The target is a bacterial transcriptional regulator of the AsnC family: MTIKKIMFNISTKSDYGFIVMLELARRYQDGLVSLSDIAKRRKLSSGYLVQILQPLLKAKLVISKEGKGGGYKLARRPKEISVLEIIEALEGKMDLVKCLKRGKECCAGFAACDAKNIWGIIASDVKNMLGKKMLAGLLKKIKN

The starting design is a 64-residue minibinder with two helices: SRAARRRELKRQIARVYRKIKRVFGKVERAVDAGDLRAVARYLKEFMSLLNEAYALVEELAAVN

Predicted starting complex, target first:
């Protein structure tokens, strides 16, 4: 076992974000998972874990409940949450609609030219590629 | 000329697009291996290449 090469120890917030998402995915059928349980299992301070959870909550990939029996769970099934969604929550949104959302002027600026058609093809293909990888797939490998 | 510049930009876009597909293959293999650090690294590279492709597409539009 190569503990010194453990990517999780040198991992950024993104790596811990994936670990937290996988923890919640493994427990999806069990309901809410407490902050203290996650913190203990991952050997993280509660404060750091809250920082990791914030972008996931903001992106609505995780929901929380307050009070007795409260905690965290995935907002959707693991097979309904893409790896792309997780990365974008943690690293910043990839703005694939940038060209399309320059409004009518963007369409007019690109409308008669190859650039709009070329970008449309690329953007469509990229969305397909990224949308095919789901959190559930990672869960299968870790189960090994 | 404009036509020559446009052809060169299209070639550059095609090269970047091939890199995008290649890097996504690395993402897929990292996911299959359960290597979360590699997933994050290759996705960042993938997104960087997407931004590069978009900039070239903007440049192509601006030539005319």
């Amino acid at each position: 076992m190569t503990i010194k090469k453990i990517m999780f120890n040198i991992s950024t917030k993104s790596d811990y974000g994936f670990i937290v998402m996988l923890e919640l995915a493994r427990r999806y059928q069990d309901g809410l998972v407490s902050l203290s349980d996650i913190a203990k299992r991952r050997k993280l301070s509660s404060g750091y874990l809250v920082q990791i959870l914030q972008p996931l909550l903001k992106a609505k990939l995780v929901i929380s409940k307050e009070g007795k029996g409260g905690g965290y769970k995935l907002a959707r099934r693991p097979k309904e949450i893409s790896v792309l969604e997780i990365i974008e929550a943690l690293e910043g949104k990839m703005d694939l609609v940038k060209c399309l959302k320059r409004g009518k002027e963007c369409c007019a600026g690109f409308a008669a030219c190859d650039a709009k058609n070329i970008w449309g093809i690329i953007a469509s293909d990229v969305k397909n590629m990224l949308g095919k990888k789901m959190l559930a797939g990672l869960l299968k490998k870790i189960k090994n | 000329s404009r036509a020559a510049r446009r052809r060169e930009l299209k070639r550059q876009i095609a090269r970047v697009y091939r890199k995008i597909k290649r890097v996504f293959g690395k993402v897929e293999r990292a996911v299959d291996a359960g290597d979360l650090r590699a997933v994050a690294r290759y996705l960042k590279e993938f997104m960087s290449l997407l931004n590069e492709a978009y900039a070239l597409v903007e440049e192509l539009a601006a030539v005319n």

The site is largely helical and hydrophobic. The binder's first helix follows a stretch of target that includes Asp114, Ile122, Asp125 and Met129, while its second meets target Leu22, Ile87, Trp119 and Val126. Every effect described here rests on a model's assessment of a predicted interface, so structures and outcomes alike are computed, not measured. Edited residues always belong to the binder, and the partners they touch belong to the target.

## Positions 24 and 40

What happens with serine in place of Phe24 and methionine in place of Ala40? Phe24, on the first helix, rests against target Met129, Leu130 and Lys133, while Ala40, on the second, only grazes Asp15.

Predicted affinity increases greatly, and both edits are kept. The binder shifts, with Ser24 retaining only Met129 and Met40 reaching Ser14, Asp15 and Phe18. Trimming one side chain and lengthening another may seat the helices better, though neither edit can be credited alone.

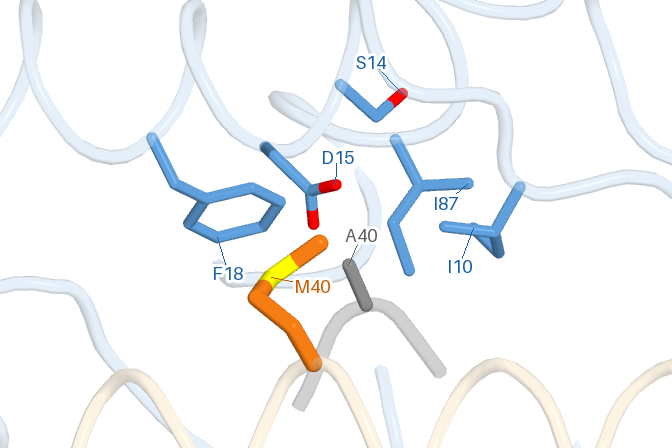
Methionine (orange) in place of Ala40 (gray), with target residues including Ser14, Asp15 and Phe18 in blue. Here and below, any dashes link polar atoms that lie close in one sampled model; the text counts only contacts that most of the models share.

## Position 34

Gly34 sits in the loop between the helices, brushing target Gly137, Leu138 and Lys141. How does phenylalanine fare in its place?

It falls far behind the best design so far in the prediction. The binder cannot be placed reliably, so there are no new contacts to read. The turn may need glycine's backbone flexibility, or lack room for a ring.

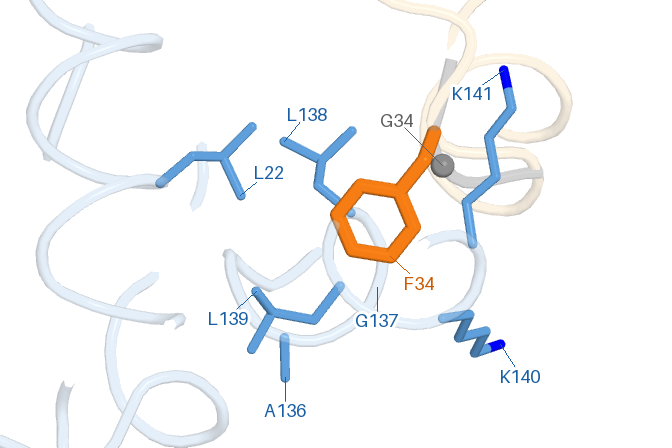
Phenylalanine in place of Gly34, laid onto the earlier design's pose near target Gly137, Leu138 and Lys141.

## Position 43

What does tyrosine do in place of Leu43, a second-helix residue that touches target Ile87?

The predicted effect is strongly negative. Tyr43 keeps Ile87 and adds Glu91, but the binder moves, and its Val27, Met47 and Leu50 each lose a partner. The larger, polar-tipped ring probably unsettles the surrounding packing.

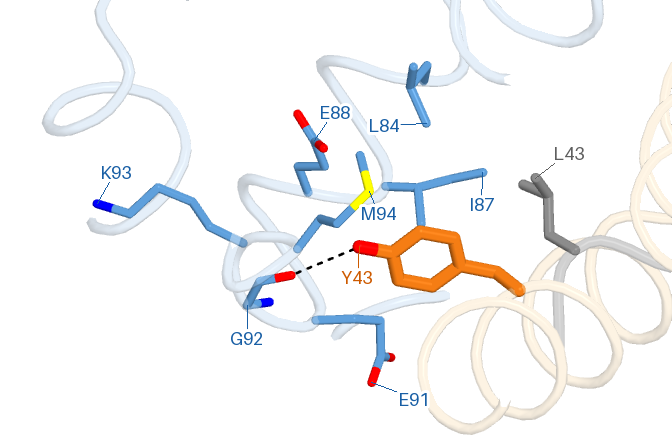
Tyrosine in place of Leu43, with target Ile87, Glu91 and Met94.

## Positions 17 and 50

Tyr17 lies against target Ile121 and Ile122 and hydrogen-bonds to Asp125, while Leu50 meets Phe8 and Val126. What comes of glutamine in place of Tyr17 and glycine in place of Leu50?

Predicted affinity decreases sharply. In a shifted pose, Gln17 touches Ile118 without bonding to Asp125, and Gly50 hardly reaches Trp119. Glycine removes a hydrophobic side chain and tends to destabilize helices, so either it or the lost bond could be responsible.

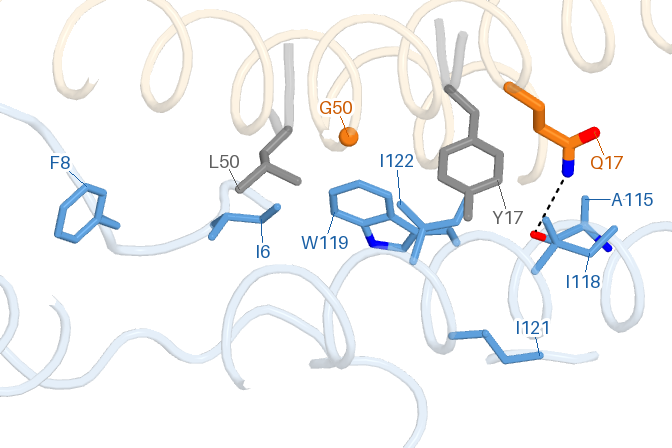
Glutamine in place of Tyr17 and glycine in place of Leu50, with target Phe8, Ile118, Trp119 and Ile122.

## Positions 24 and 60

How about isoleucine in place of Ser24 and valine in place of Leu60? Ser24 touches target Met129, and Leu60, late in the second helix, touches Ala115.

This variant underperforms badly in silico. Ile24 spreads across Asp125, Val126 and Met129, while Val60 loses Ala115 and only skims Ala111. Binder Phe46 also parts from target Met129, and binder Leu50 from Val126. Bulk at 24 may displace them, although the shorter residue at 60 could also contribute.

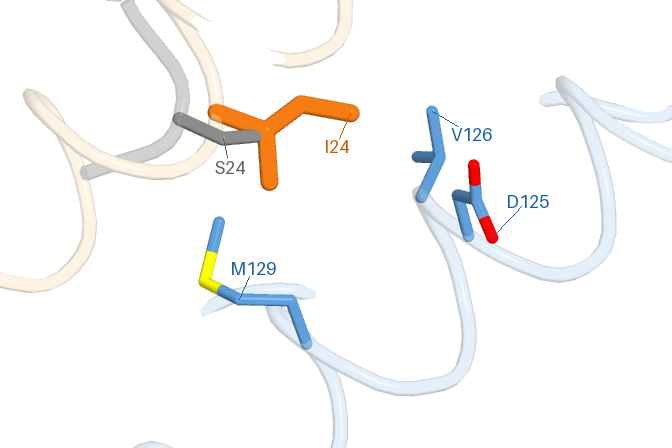
Isoleucine in place of Ser24, beside target Asp125, Val126 and Met129.

## Position 51

Asn51, on the second helix, touches Ile6 and Phe8 in a target loop and hydrogen-bonds to the backbone of Met7 and Phe8. What if isoleucine takes its place?

Predicted affinity is about unchanged, and Asn51 stays. Isoleucine's side chain cannot form those bonds, and it meets Leu96 as the binder shifts. New contacts, including a salt bridge from binder Glu28 to target Lys133, may offset the loss.

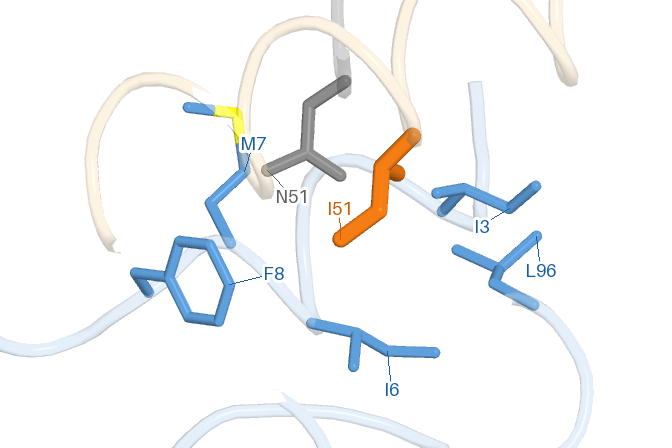
Isoleucine in place of Asn51, with target Ile6, Met7, Phe8 and Leu96.

## Position 17

What is the effect of histidine in place of Tyr17, the first-helix partner of target Ile121, Ile122 and Asp125?

The variant comes out ahead in the prediction and becomes the best design so far. His17 gives up Ile121 but keeps Ile122 and the hydrogen bond to Asp125. A smaller ring may make that bond more comfortably, though the contacts alone do not explain the gain.

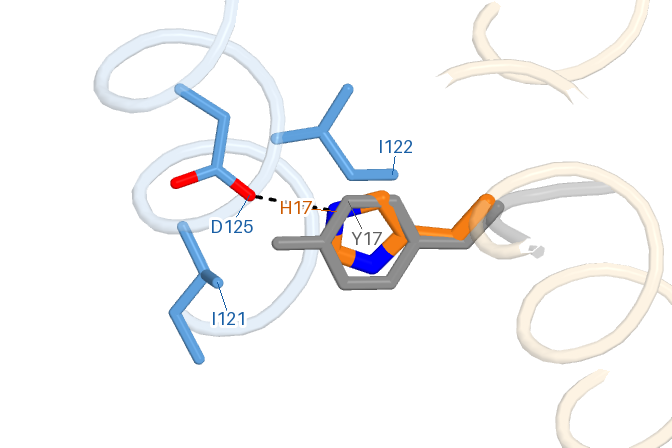
Histidine in place of Tyr17, next to target Ile121, Ile122 and Asp125.

## Positions 6 and 46

Arg6, early in the first helix, forms a salt bridge with target Asp114 and a hydrogen bond to the Ala111 backbone. Phe46 covers Val126, Met129 and Leu130. What follows from histidine in place of Arg6 and isoleucine in place of Phe46?

The predicted effect is positive, and both edits carry forward. His6 touches Ala111 and hydrogen-bonds to Asp114, while Ile46 keeps only Val126. Binder Met47 trades target Ile87 for Asn9, and binder Tyr54 gains Cys99. The second helix may settle better, but the two edits' contributions cannot be separated.

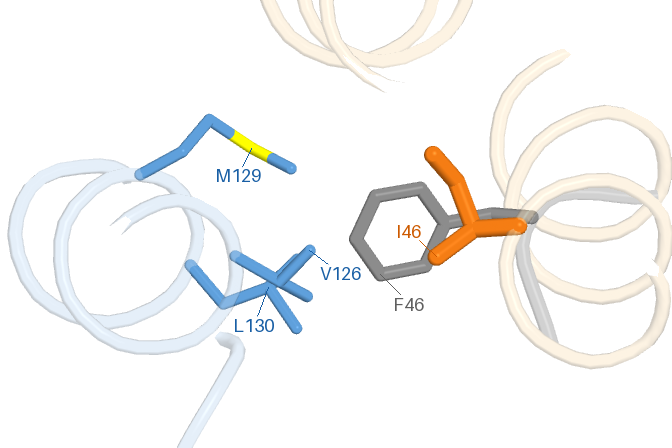
Isoleucine in place of Phe46, with target Val126, Met129 and Leu130.

## Positions 39 and 58

How does the second helix take tryptophan in place of Val39 and aspartate in place of Glu58? Val39 just brushes target Leu138, and Glu58 has no consistent partner.

Predicted affinity decreases. Trp39 reaches Phe18, Val83 and Leu138, and Asp58 grazes Ile3. Binder Leu36 loses target Phe18 and Ile19, however, and binder Met40 loses Ser14, suggesting that the big ring gains its contacts at its neighbors' expense.

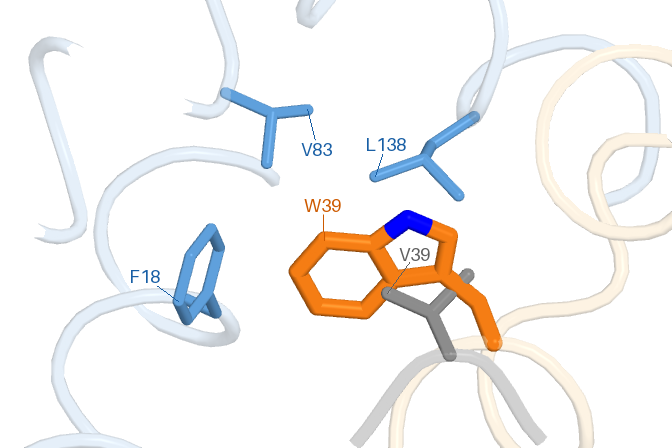
Tryptophan in place of Val39, among target Phe18, Val83 and Leu138.

## Position 36

Leu36, near the start of the second helix, leans on target Phe18, Ile19 and Leu22. What does arginine do in its place?

The prediction comes out about level, so leucine remains. Arg36 keeps those partners, presumably through its hydrocarbon stem, and forms a salt bridge with Asp15. Binder Lys44 loses its own bridge to that aspartate, so the changes may cancel.

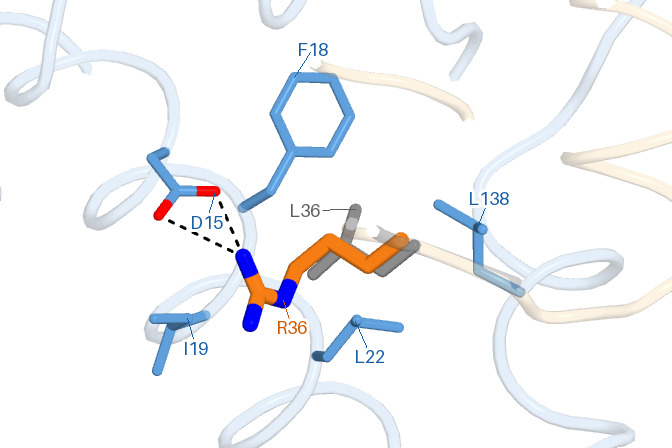
Arginine in place of Leu36, with target Asp15, Phe18, Ile19 and Leu22.

## Positions 30 and 44

What about glutamine in place of Ala30 and arginine in place of Lys44? Ala30 scarcely meets target Leu138, while Lys44 touches Ile10 and pairs with Asp15.

The predicted effect is roughly neutral, and neither edit is kept. Gln30 stays at the fringe of the interface. Arg44 preserves lysine's contacts and adds hydrogen bonds to the backbone of Ile10 and Ser11, so a long, positive side chain of either kind seems to serve.

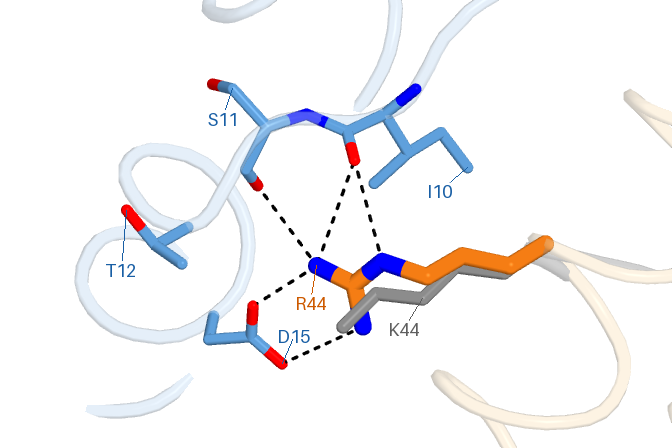
Arginine in place of Lys44, near target Ile10, Ser11 and Asp15.

## Position 47

Met47, midway along the second helix, nestles among target loop residues Phe8, Asn9, Ile10 and Met94. How does phenylalanine compare in its place?

It performs about the same in silico, and Met47 stays. Phe47 holds the same partners and adds Ile87, while binder Asn51 and Tyr54 lose target Ile6 and Cys99, respectively. This spot appears to accommodate either large hydrophobic residue.

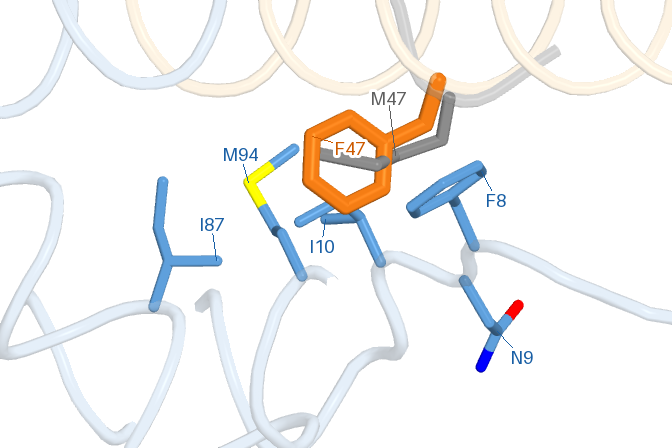
Phenylalanine in place of Met47, with target Phe8, Asn9, Ile10, Ile87 and Met94.

## Positions 17 and 43

What happens with phenylalanine in place of His17 and methionine in place of Leu43? His17 touches target Ile122 and hydrogen-bonds to Asp125, and Leu43 now meets Ile87 and Leu130.

The pair comes out behind in the prediction. Phe17 touches Ile121, Ile122 and Asp125 but cannot make the hydrogen bond, and Met43 adds Phe18. A nonpolar ring against aspartate is a plausible cost, though the methionine may share the blame.

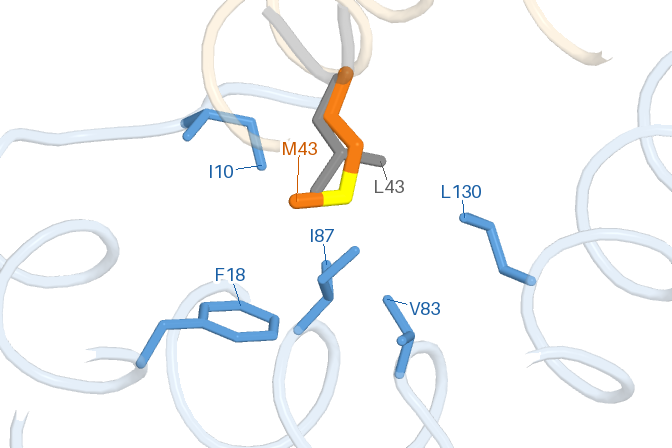
Methionine in place of Leu43, with target Phe18, Ile87 and Leu130.

## Positions 40 and 50

Met40 spans target Ser14, Asp15 and Phe18, and Leu50 reaches Phe8, Trp119 and Val126. Where do asparagine in place of Met40 and valine in place of Leu50 leave the design?

It underperforms in silico. Asn40 hydrogen-bonds to Asp15 but loses the other partners, and Val50 retains only Trp119. Both edits shorten the second helix's hydrophobic reach, which the new bond probably cannot make up for.

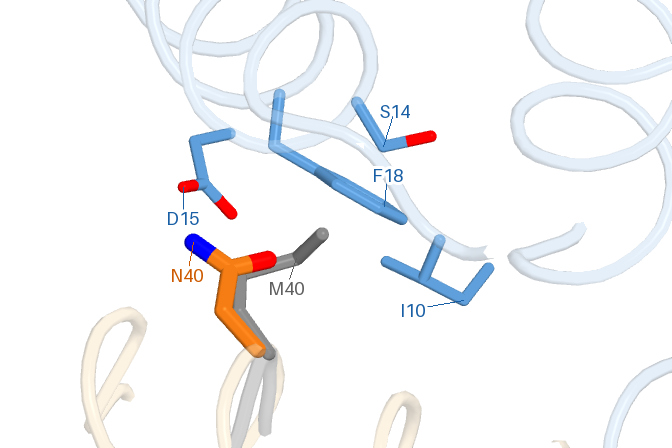
Asparagine in place of Met40, beside target Ser14, Asp15 and Phe18.

## Positions 17 and 28

How does the first helix respond to methionine in place of His17 and lysine in place of Glu28? His17 engages target Ile122 and Asp125, while Glu28 lies against Met129 and Lys133.

Predicted affinity decreases steeply, and the binder's position becomes too uncertain to interpret. Chemistry suggests two possible causes: methionine cannot donate a hydrogen bond to Asp125, and Lys28 could repel target Lys133.

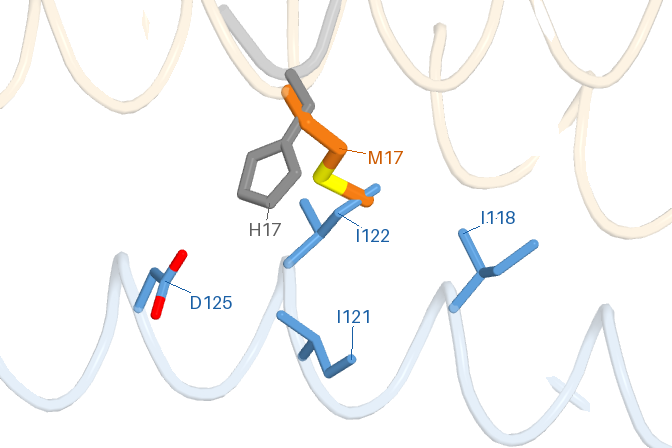
Methionine in place of His17, laid onto the earlier design's pose near target Ile122 and Asp125.

## Positions 6 and 54

His6 touches target Ala111 and bonds to Asp114. Tyr54 meets Met7, Cys99 and Trp119, with a hydrogen bond to the Cys99 backbone. What results from arginine in place of His6 and alanine in place of Tyr54?

Predicted affinity holds about steady, and neither edit is adopted. Arg6 only skims Ala111, and Ala54 keeps just Trp119. The contacts do not explain why these losses cost so little.

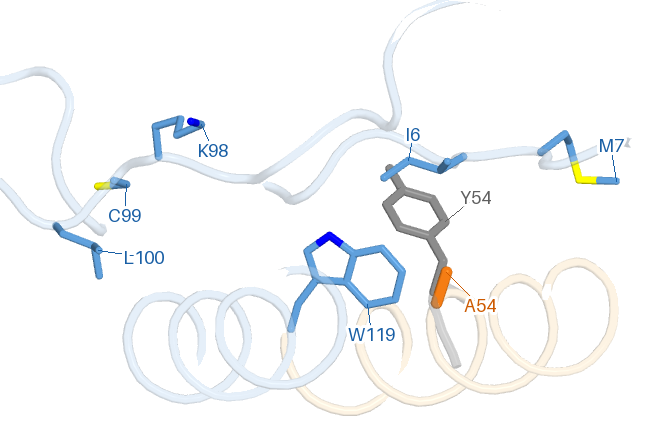
Alanine in place of Tyr54, with target Met7, Cys99 and Trp119.

## Position 53

What does isoleucine bring in place of Ala53, a second-helix residue in faint contact with target Trp119 and Ile122?

The predicted effect is negative. Ile53 presses against both residues, but binder Lys10 loses its contact with target Ile118 and its salt bridge to Asp114. The added bulk may wedge this part of the interface apart.

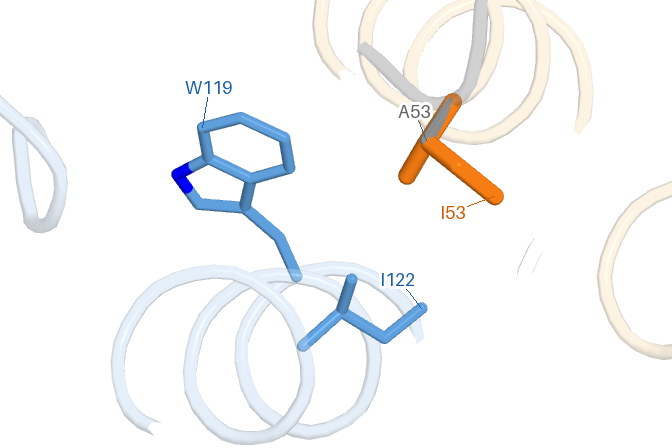
Isoleucine in place of Ala53, beside target Trp119 and Ile122.

## Positions 17 and 39

How do isoleucine in place of His17 and tyrosine in place of Val39 fare together? His17 touches target Ile122 and bonds to Asp125, while Val39 lightly meets Leu138.

The variant comes out far behind in the prediction. Ile17 keeps Ile122 but loses the hydrogen bond. Tyr39 reaches Phe18, Val83 and Leu138 while binder Leu36 loses Phe18, much as with tryptophan. The missing bond and the crowding may both contribute.

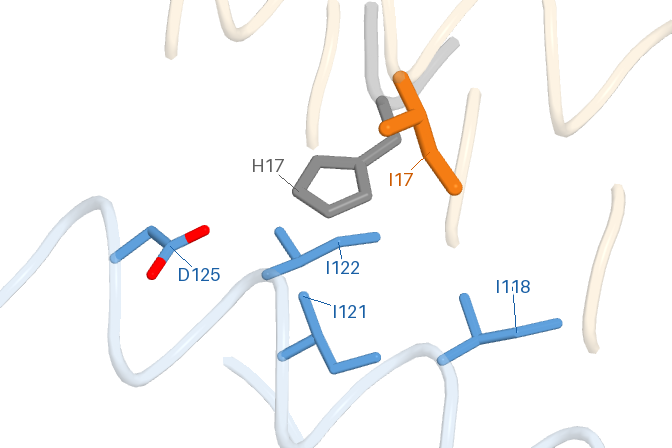
Isoleucine in place of His17, with target Ile118, Ile121, Ile122 and Asp125.

## What this target wants

The best design overall carries His6, His17, Ser24, Met40 and Ile46, and far outperforms the start in silico: SRAARHRELKRQIARVHRKIKRVSGKVERAVDAGDLRAVMRYLKEIMSLLNEAYALVEELAAVN

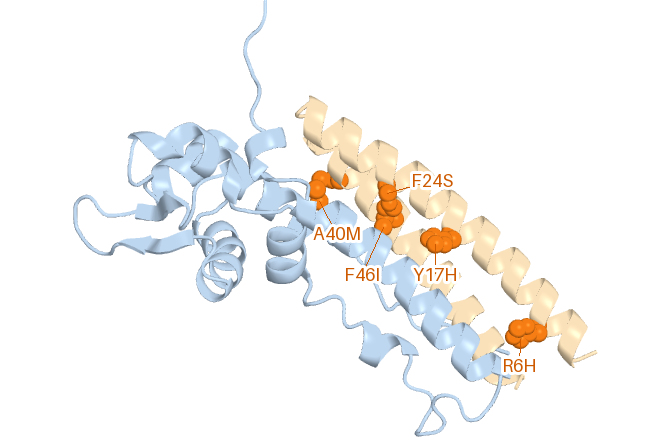
The final complex, with the target in pale blue, the binder in pale orange and side chains that differ from the start as orange spheres.

The predictions favor a hydrophobic face on the binder's second helix. Leu36 and Met40 sit by target Phe18, Leu43 by Ile87, Ile46 by Val126, and Met47 and Leu50 by Phe8, with Leu50 also reaching Trp119. There is some latitude: arginine is tolerated at binder positions 36 and 44, phenylalanine at 47 and isoleucine at 51, as is alanine at 54 alongside arginine at 6.

On the first helix, they favor a hydrogen-bonding ring at 17 facing target Asp125, with histidine ahead of tyrosine. Every replacement there that lacks this bond falls behind, though each comes with a second edit. The best design also pairs His6 and Lys10 with target Asp114, keeps position 24 small beside Met129, and places acidic Glu28 and Asp32 near Lys133.

Above all, the predictions disfavor misplaced bulk: phenylalanine at binder position 34, tyrosine at 43 and isoleucine at 53. Paired edits also warn, less conclusively, against large rings at 39, lysine at 28 and shorter side chains at 40, 50 or 60. A larger residue often gains contacts while other binder residues lose theirs, so each edit is best judged across the whole interface.